Changing a nanobody against a DUF370 domain-containing protein

The starting design is a 114-residue nanobody modelled against a DUF370 domain-containing protein from a Clostridiaceae bacterium. All structures and binding outcomes here are computed, not measured.

Target sequence: MYVHIGGEYVVSDRFIVAIIDLDHVYPHQTDMKRFLMAQEKSGRMEYIGTELPQSLIITMDRSFVSPLSSQTIVQRMLKGAENQEKTIPKSM

Starting binder: QVQLVETGGGLVQPGGSLRLSCTASGFSIKDLIMTWYRQAPGKQRELVAVINSSSTYKNYTDSVRGRFTISRDNTKNMVYLQMNSLKPEDTAVYYCNVLGSDSWGQGTQVTVSS

Predicted complex (target, then binder):
């Protein structure tokens, strides 16, 4: 299932490793600083749009700074899973 | 020994300006994405501005867009927040931080009051 994560960007929900709030203080993490430094240094940070940054989406390939809230992205993933389940044929 | 120190806060009248500074010690900011957050009494700490390592991406929360400017000086290991046209609702403790870090400094108090 592909999930819109802001602007023109669409990613497979299977590749999403983490979704982190930027607009509020997020949970304790010990190594995110070094990981994000590496992503930035290697050109694997994508900055989506020109509007409110609300979430950081980490995927297996690269990371995205998104104007969508983490809640919005999670809800899209949950609806996508529901839709895929409902659209899968039962004839097997 | 690793720390971020915010300075430049103070009391200012509405419409005034302040420039906040953030000094990093014990590490280099040159490859890091830097942020400013703020926290008003009784509220959650909220993102104000973000700047990537090369200053090619800058972004702001809507309530400060057009009034605040984030900048950085990697050779001095510093980040700045220029705050213009200040409003009472900008009153908060301001924190700079590294994106992805759970380690916060003391912050600097900004009070906008007549």
């Amino acid at each position: 299932m592909y999930v819109h994560i802001g602007g023109e960007y669409v990613v497979s929900d299977r590749f999403i490793v983490a979704i982190i709030d930027l607009d509020h203080v997020y949970p304790h993490q010990t190594d995110m600083k070094r990981f994000l430094m590496a992503q930035e240094k290697s050109g694997r940070m994508e900055y989506i749009g020109t509007e409110l940054p609300q979430s950081l989406i980490i995927t297996m390939d690269r990371s995205f700074v998104s104007p969508l809230s983490s809640q919005t992205i999670v809800q899209r993933m949950l609806k996508g899973a529901e839709n895929q389940e409902k659209t899968i044929p039962k004839s097997m | 020994q690793v720390q971020l120190v915010e300075t430049g806060g103070g009391l200012v009248q509405p419409g005034g300006s302040l420039r906040l500074s953030c000094t990093a010690s014990g590490f280099s900011i040159k490859d890091l994405i830097m942020t400013w957050y703020r926290q008003a009494p009784g509220k959650q700490r909220e993102l104000v501005a973000v700047i990537n390592s090369s200053s090619t991406y800058k972004n702001y929360t809507d309530s400060v867009r057009g009034r605040f400017t984030i900048s950085r000086d990697n050779t001095k290991n510093m980040v700045y927040l220029q705050m213009n046209s200040l409003k009472p609702e900008d009153t908060a403790v301001y924190y700079c931080n590294v994106l992805g870090s759970d380690s916060w400094g003391q912050g600097t108090q900004v009070t906008v009051s007549s």

Numbering runs sequentially along each chain, without an antibody scheme. Of the binder's three recognition loops, CDR1 lies against target Met37, Glu40, Lys41 and Met45. CDR2 meets target Glu40, Tyr47, Glu51 and Pro53, while CDR3 reaches target Leu22, His28, Lys33 and Leu36. The framework also takes part, along the target loop from Leu22 to Val25. Each round changes the best binder so far, called the parent sequence.

If Ile33→Met, Asn52→Ile and Ser101→Thr go into the binder, is the complex more or less stable? Far less stable, by prediction. In the parent, Ile33 rests on target Glu40 and Met45, Asn52 on target Tyr47, and Ser101 on target Lys33. The variant cannot be placed reliably, so the cause is unclear and the parent stays.

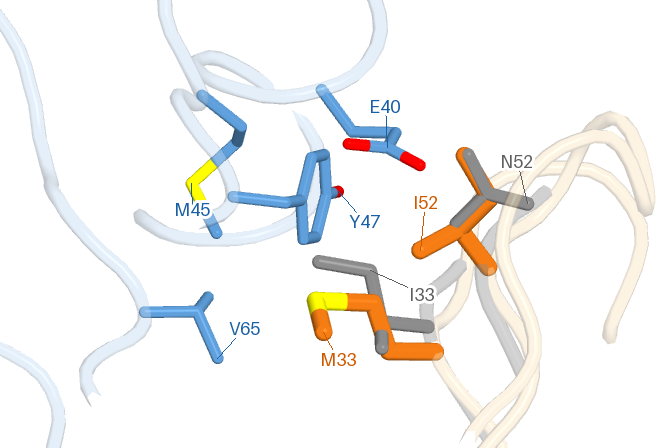
Ile33→Met and Asn52→Ile near target Glu40, Met45 and Tyr47, with old side chains gray, new ones orange and target residues blue. Here and below, any dashes link polar atoms that lie close in one sampled model; only those that persist from model to model count as bonds in the text.

Would a variant with Leu99→Trp and Gly100→Arg be preferred over the parent sequence? No, the parent is predicted to bind far better. Leu99 sits against target Leu22 and Leu36, while Gly100 grazes target Met32, Lys33 and Leu36. Both replacements are larger and may crowd this patch, though no dependable structure shows it.

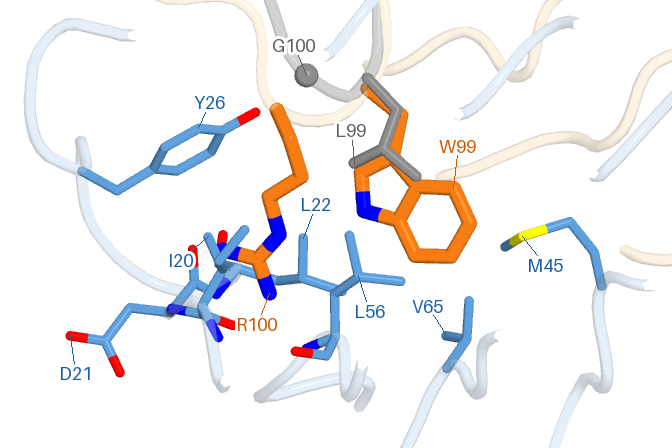
Leu99→Trp and Gly100→Arg overlaid on the parent's pose, near target Leu22, Tyr26 and Met45.

What do Asp31→Asn, Asn52→Arg and Tyr57→Arg do to affinity? They sharply reduce predicted affinity and leave the pose uncertain. Binder Asp31 touches target Met37 and Lys41, and Asn52 and Tyr57 both lean on target Tyr47. Losing a negative charge near the lysine could hurt, as could putting two arginines close together.

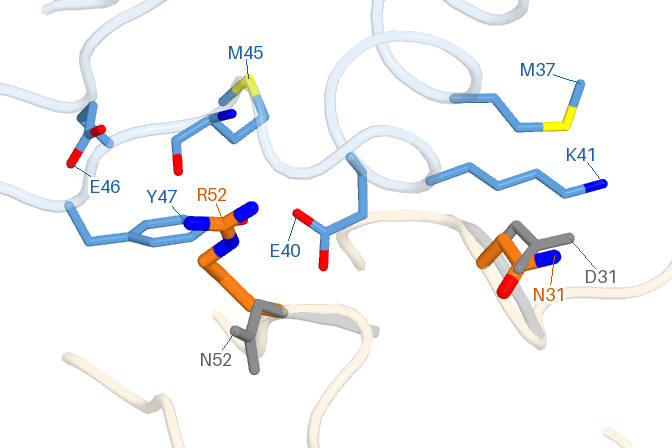
Asp31→Asn and Asn52→Arg overlaid on the parent's pose, near target Met37, Lys41 and Tyr47.

With Ile33→Tyr and Tyr57→Leu, does the binder become less sticky toward the target? Yes, much less in the model, which finds no trustworthy arrangement. Tyrosine may be too big for Ile33's place beside target Glu40 and Met45, and leucine lacks the ring that Tyr57 offers target Tyr47.

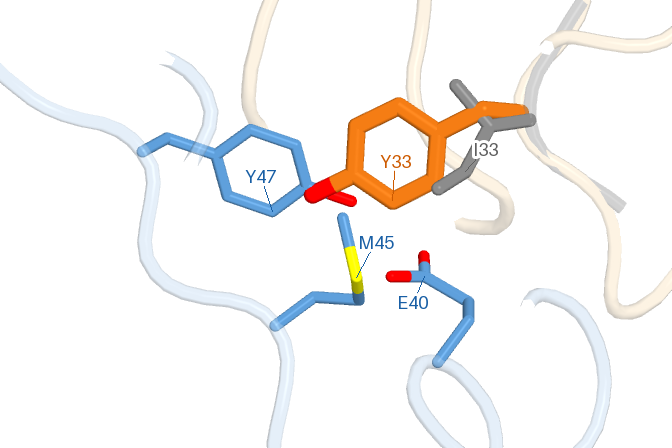
Ile33→Tyr overlaid on the parent's pose, near target Glu40, Met45 and Tyr47.

If we swap in Leu32→Trp, Val98→Gln and Asp102→Phe, does the binder hold on any differently? Not really; predicted binding is about the same, and the parent stays. Trp32 keeps target Met37 and adds target Lys33 and Arg34, while Gln98 touches target Lys33 as valine does. Phe102 trades target His28 for Val25, Gln29 and Thr30, and binder Tyr37 stops packing against target Leu22. Broader contact brings no clear gain here.

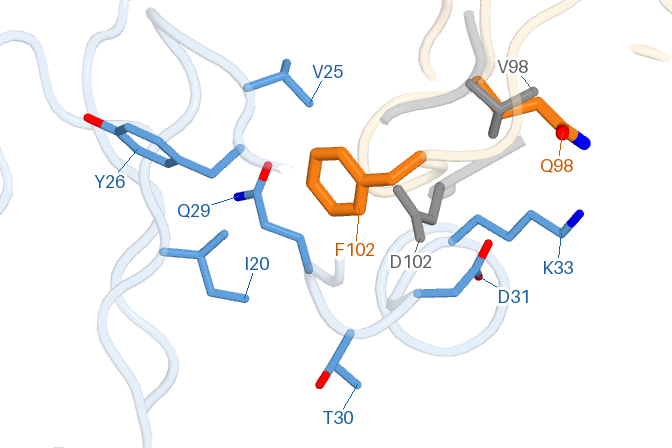
Asp102→Phe and Val98→Gln beside target Val25, Gln29, Thr30 and Lys33.

Do Asp31→Glu, Val50→Leu and Val98→Ile compromise recognition of the target? No, predicted recognition improves, and all three enter the parent sequence. Glu31 gives up target Met37 but forms a salt bridge with target Lys41, plausibly because its extra carbon extends the charge's reach. Position 50 shifts its faint contact from target Pro53 to Tyr47, Ile98 stays on target Lys33, and binder Arg45 loses its packing against target Val25. The salt bridge is an appealing explanation, but this round does not isolate it.

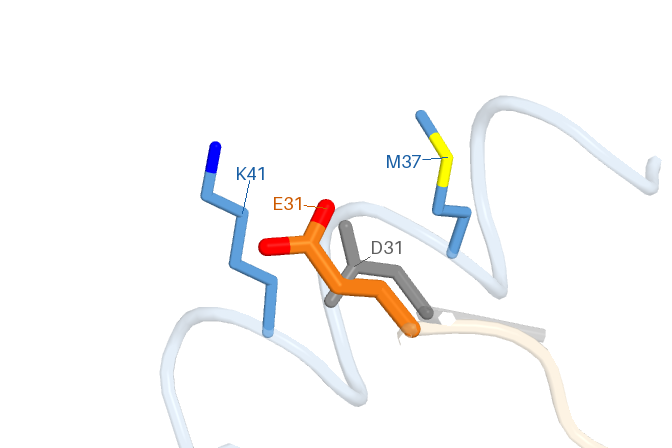
Asp31→Glu beside target Met37 and Lys41.

Would Ile33→Val, Asn52→Ile and Gly100→Ala make the complex more or less stable? Much less stable, the model predicts, with no settled pose. In the new parent, Gly100 makes backbone hydrogen bonds with target Met32 and Lys33, and even a methyl group might disturb that close approach. Ile33's packing against target Met45 and Asn52's against target Tyr47 may also suffer.

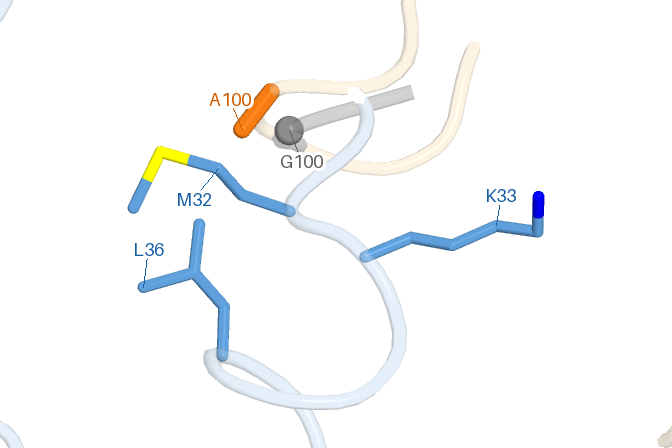
Gly100→Ala overlaid on the parent's pose, near target Met32, Lys33 and Leu36.

Is a variant with Gly100→Glu and Ser101→Pro preferable for engaging the target? No, the parent's computed binding is far better. Both original residues meet target Lys33. Removing flexible glycine and adding rigid proline could reshape CDR3, although the variant's placement is too uncertain to tell.

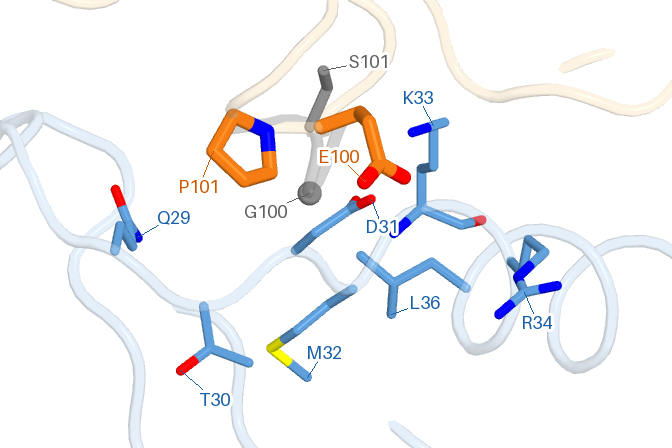
Gly100→Glu and Ser101→Pro overlaid on the parent's pose, near target Asp31, Met32 and Lys33.

What happens to affinity with Ser53→Gly, Leu99→Tyr and Ser101→Asn? It is predicted to fall steeply, and no reliable pose emerges. Ser53 hydrogen-bonds to target Glu40 through both backbone and side chain, and glycine lacks the hydroxyl. The other changes add bulk by target Leu36 and Lys33, so any of the three could contribute.

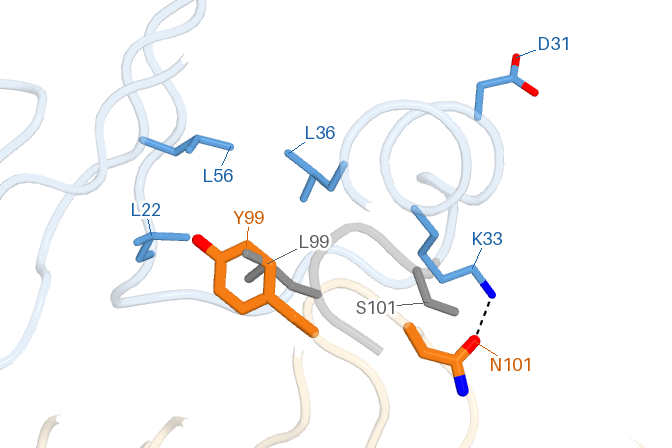
Leu99→Tyr and Ser101→Asn with target Leu22, Lys33 and Leu36.

Do Ser53→His, Asn59→Lys and Leu99→Glu make the binder less sticky? Yes, far less by prediction. Asn59 hydrogen-bonds to the backbone of target Thr50 and Glu51, a fit lysine may not reproduce. Histidine replaces the hydroxyl facing target Glu40, and glutamate would bring charge to nonpolar target Leu36. The new contacts remain unresolved.

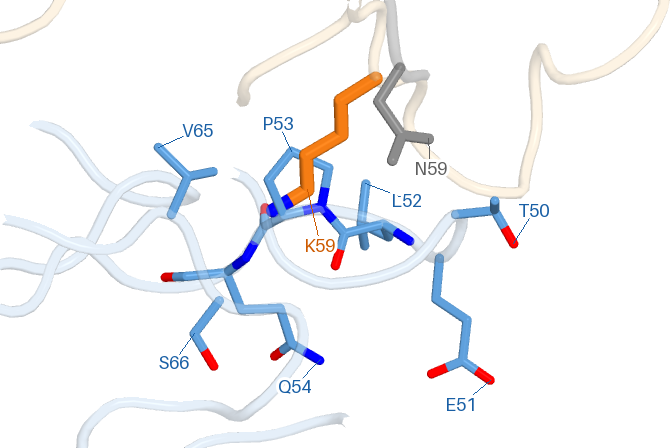
Asn59→Lys overlaid on the parent's pose, near target Thr50, Glu51 and Pro53.

With Tyr57→Leu, Leu99→Ile and Gly100→Trp swapped in, does the binder's hold change? Yes, its modelled hold weakens greatly, with no convincing pose. Tryptophan may not fit where Gly100 meets the target backbone, and the other changes alter side chains resting on target Tyr47 and Leu36.

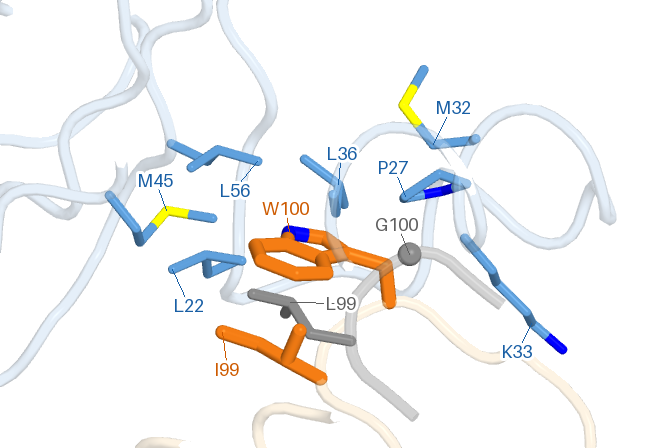
Gly100→Trp and Leu99→Ile with target Met32, Lys33 and Leu36.

Is recognition compromised by Asn52→Ser, Gly100→Ile and Asp102→Asn? Yes, severely, according to the prediction. Ile100 packs against target Ile20, Leu22, Gln29 and Leu36, but glycine's backbone hydrogen bonds are gone. Ser52 keeps target Tyr47, and Asn102 removes a like-charge pairing with target Asp31. Binder Glu31 and Ile33 gain packing, while framework Tyr37, Gln44 and Leu47 lose it at target Val25, His24 and Leu22. The lost bonds and framework contacts probably outweigh the gains.

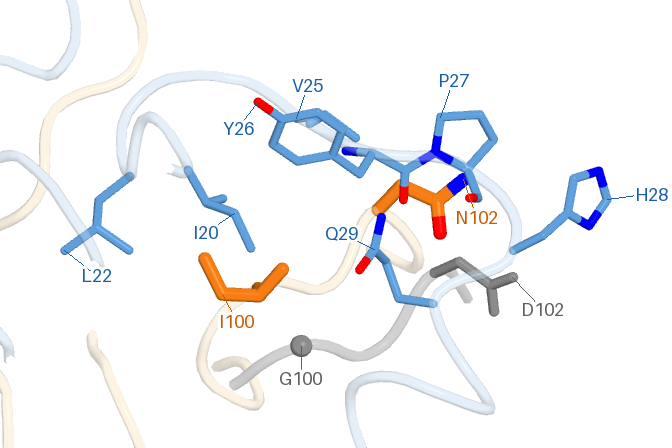
Gly100→Ile and Asp102→Asn beside target Ile20, Leu22, Val25 and Gln29.

If the binder takes Glu31→Thr, Ser53→Leu and Gly100→Ser, is the complex more or less stable? It is expected to be far less stable, and its geometry is uncertain. Threonine cannot form the salt bridge to target Lys41, leucine has no hydroxyl for target Glu40, and serine may disturb the backbone pairing with target Met32 and Lys33.

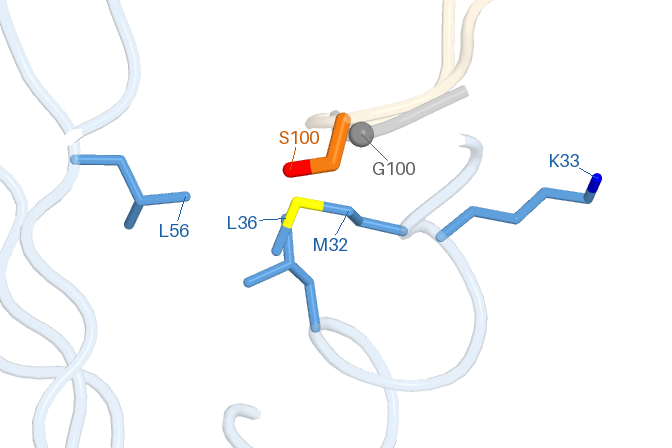
Gly100→Ser overlaid on the parent's pose, near target Met32, Lys33 and Leu36.

Would Tyr57→Asp, Leu99→Ser and Asp102→Trp be preferred over the parent sequence? No, predicted binding strongly favors the parent. Tryptophan removes the negative charge near target Asp31, but small polar residues replace those resting on target Tyr47 and Leu36. Lost packing may dominate, though there is no firm pose to check.

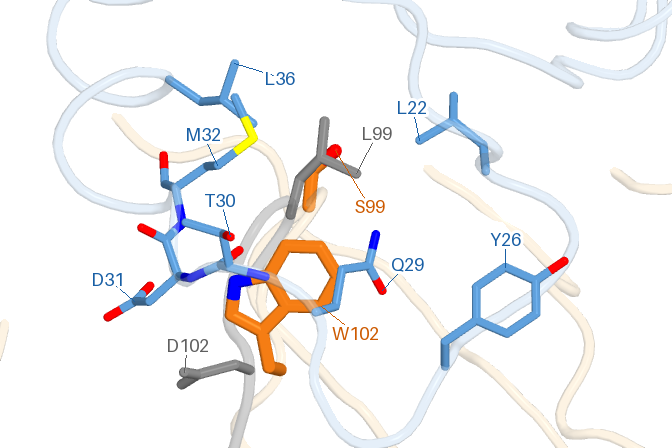
Asp102→Trp and Leu99→Ser overlaid on the parent's pose, near target Leu22, Asp31 and Leu36.

How do Asn52→Pro, Leu99→Ile and Ser101→Thr affect affinity? They greatly reduce computed affinity. Proline could distort CDR2 beside target Tyr47, while isoleucine and threonine branch near the backbone and may fit poorly at target Leu36 and Lys33. Without a reliable structure, these remain guesses.

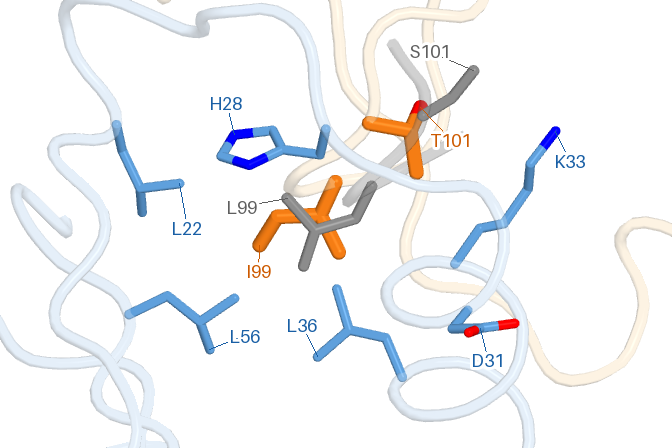
Leu99→Ile and Ser101→Thr with target Leu22, Lys33 and Leu36.

Is the binder less sticky with Tyr57→Phe and Leu99→Ser? No, it is predicted to be about equally sticky, and the parent stays. The pose, however, differs. Phe57 leaves target Tyr47 for the nonpolar target residues Ile16, Val17, Ala18, Ile19 and Met77. Ser99 leaves target Leu36 and hydrogen-bonds to the backbone of target Met77 and Leu78. The tie therefore does not show that the original site tolerates either change.

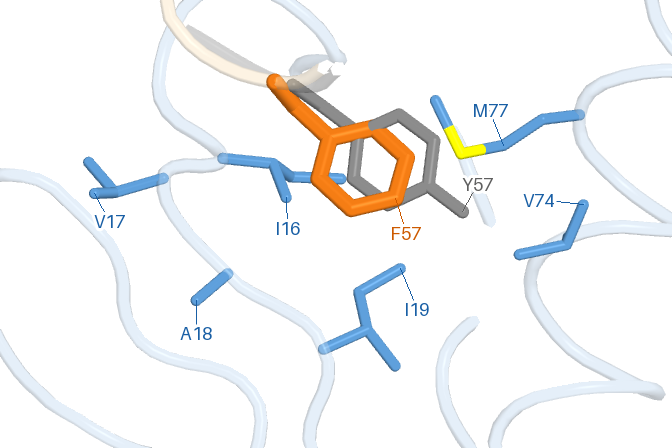
Tyr57→Phe near target Ile16, Ile19 and Met77, with the parent overlaid on the new pose.

Does swapping in Asn59→Glu and Leu99→Tyr alter the binder's hold? Yes, it loses much of its predicted hold and has no clear placement. Unlike asparagine, charged glutamate cannot donate a side-chain hydrogen bond to the backbone of target Thr50 or Glu51. Tyrosine may also crowd target Leu36.

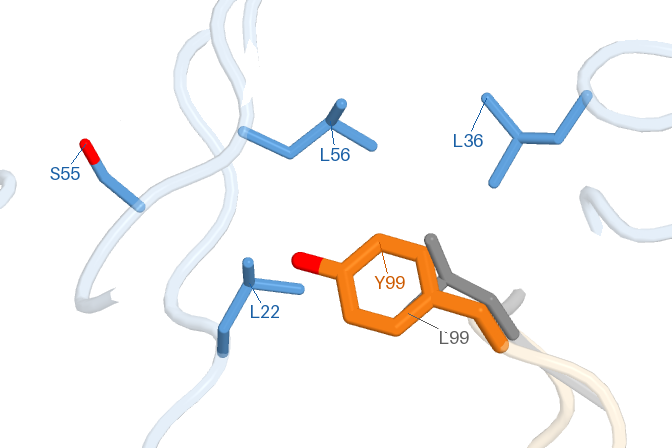
Leu99→Tyr overlaid on the parent's pose, near target Leu22, Leu36 and Leu56.

Do Glu31→Trp and Tyr57→Met compromise recognition? Yes, modelled recognition is far worse. Trp31 lies against target Met37 and Lys41 without the salt bridge, while Met57 still touches target Tyr47. Binder Leu50 and Thr61 gain packing, and Asn59 moves a hydrogen bond from target Thr50 to Gly49. However, Tyr37 loses target Val25 and Gly100 loses its bond to target Met32. The added packing seems a poor exchange for these losses.

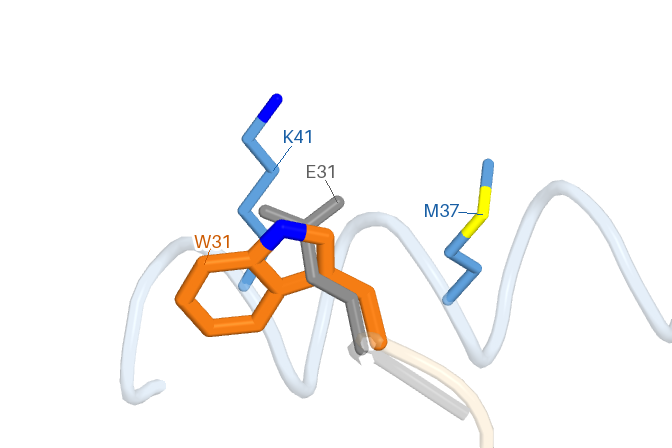
Glu31→Trp beside target Met37 and Lys41.

If Phe27→Leu and Leu32→Ala go in, is the complex more or less stable? More stable, by prediction, and both changes are kept. Phe27 has no consistent target contact, whereas Leu27 rests on target Lys33 and Met37. Ala32 retains target Met37, and binder Val2 gains target Lys33. Smaller side chains may let this region settle against the target helix, though their separate effects are unknown.

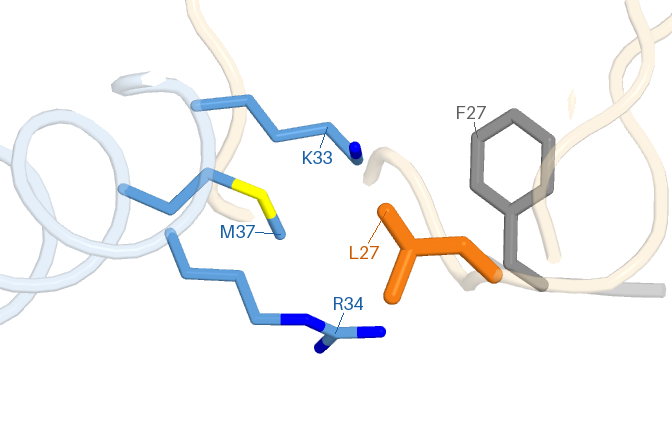
Phe27→Leu beside target Lys33, Arg34 and Met37.

The best design overall carries Phe27→Leu, Asp31→Glu, Leu32→Ala, Val50→Leu and Val98→Ile. It is predicted to bind far better than the start, with a confidently modelled interface.

Final binder: QVQLVETGGGLVQPGGSLRLSCTASGLSIKEAIMTWYRQAPGKQRELVALINSSSTYKNYTDSVRGRFTISRDNTKNMVYLQMNSLKPEDTAVYYCNILGSDSWGQGTQVTVSS

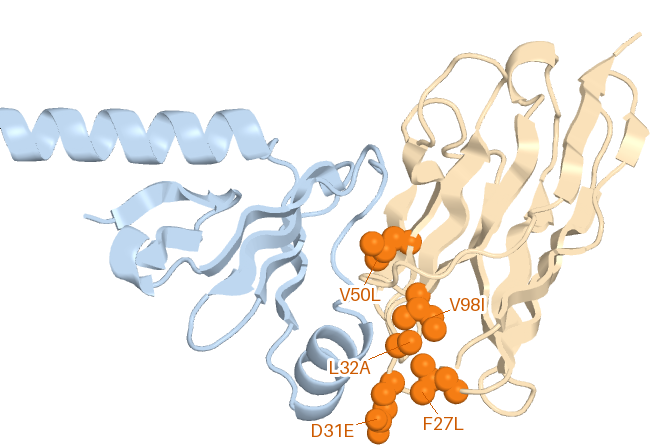
The final complex, with the target pale blue, the binder pale orange and side chains that differ from the start as orange spheres.

Along the target helix bearing Lys33, Met37 and Lys41, the predictions favor modest nonpolar side chains at binder positions 27, 32 and 98, and a glutamate at 31 that reaches target Lys41. They favor keeping Ile33 against target Met45, Asn52 and aromatic Tyr57 against target Tyr47, and hydrogen-bonding Ser53 and Asn59 facing target Glu40 and the Thr50–Glu51 backbone. In CDR3, they favor Leu99 on target Leu36 and glycine at 100, since every variant replacing that glycine fares far worse. Framework Tyr37, Gln44, Arg45, Leu47 and Trp104 complete the interface along target Leu22 to Val25.

Because the changes come in groups, these preferences are inferences. With that caution, the predictions argue against adding a side chain at binder position 100, putting bulk or charge at 99, or giving up the salt bridge and hydrogen bonds for extra packing.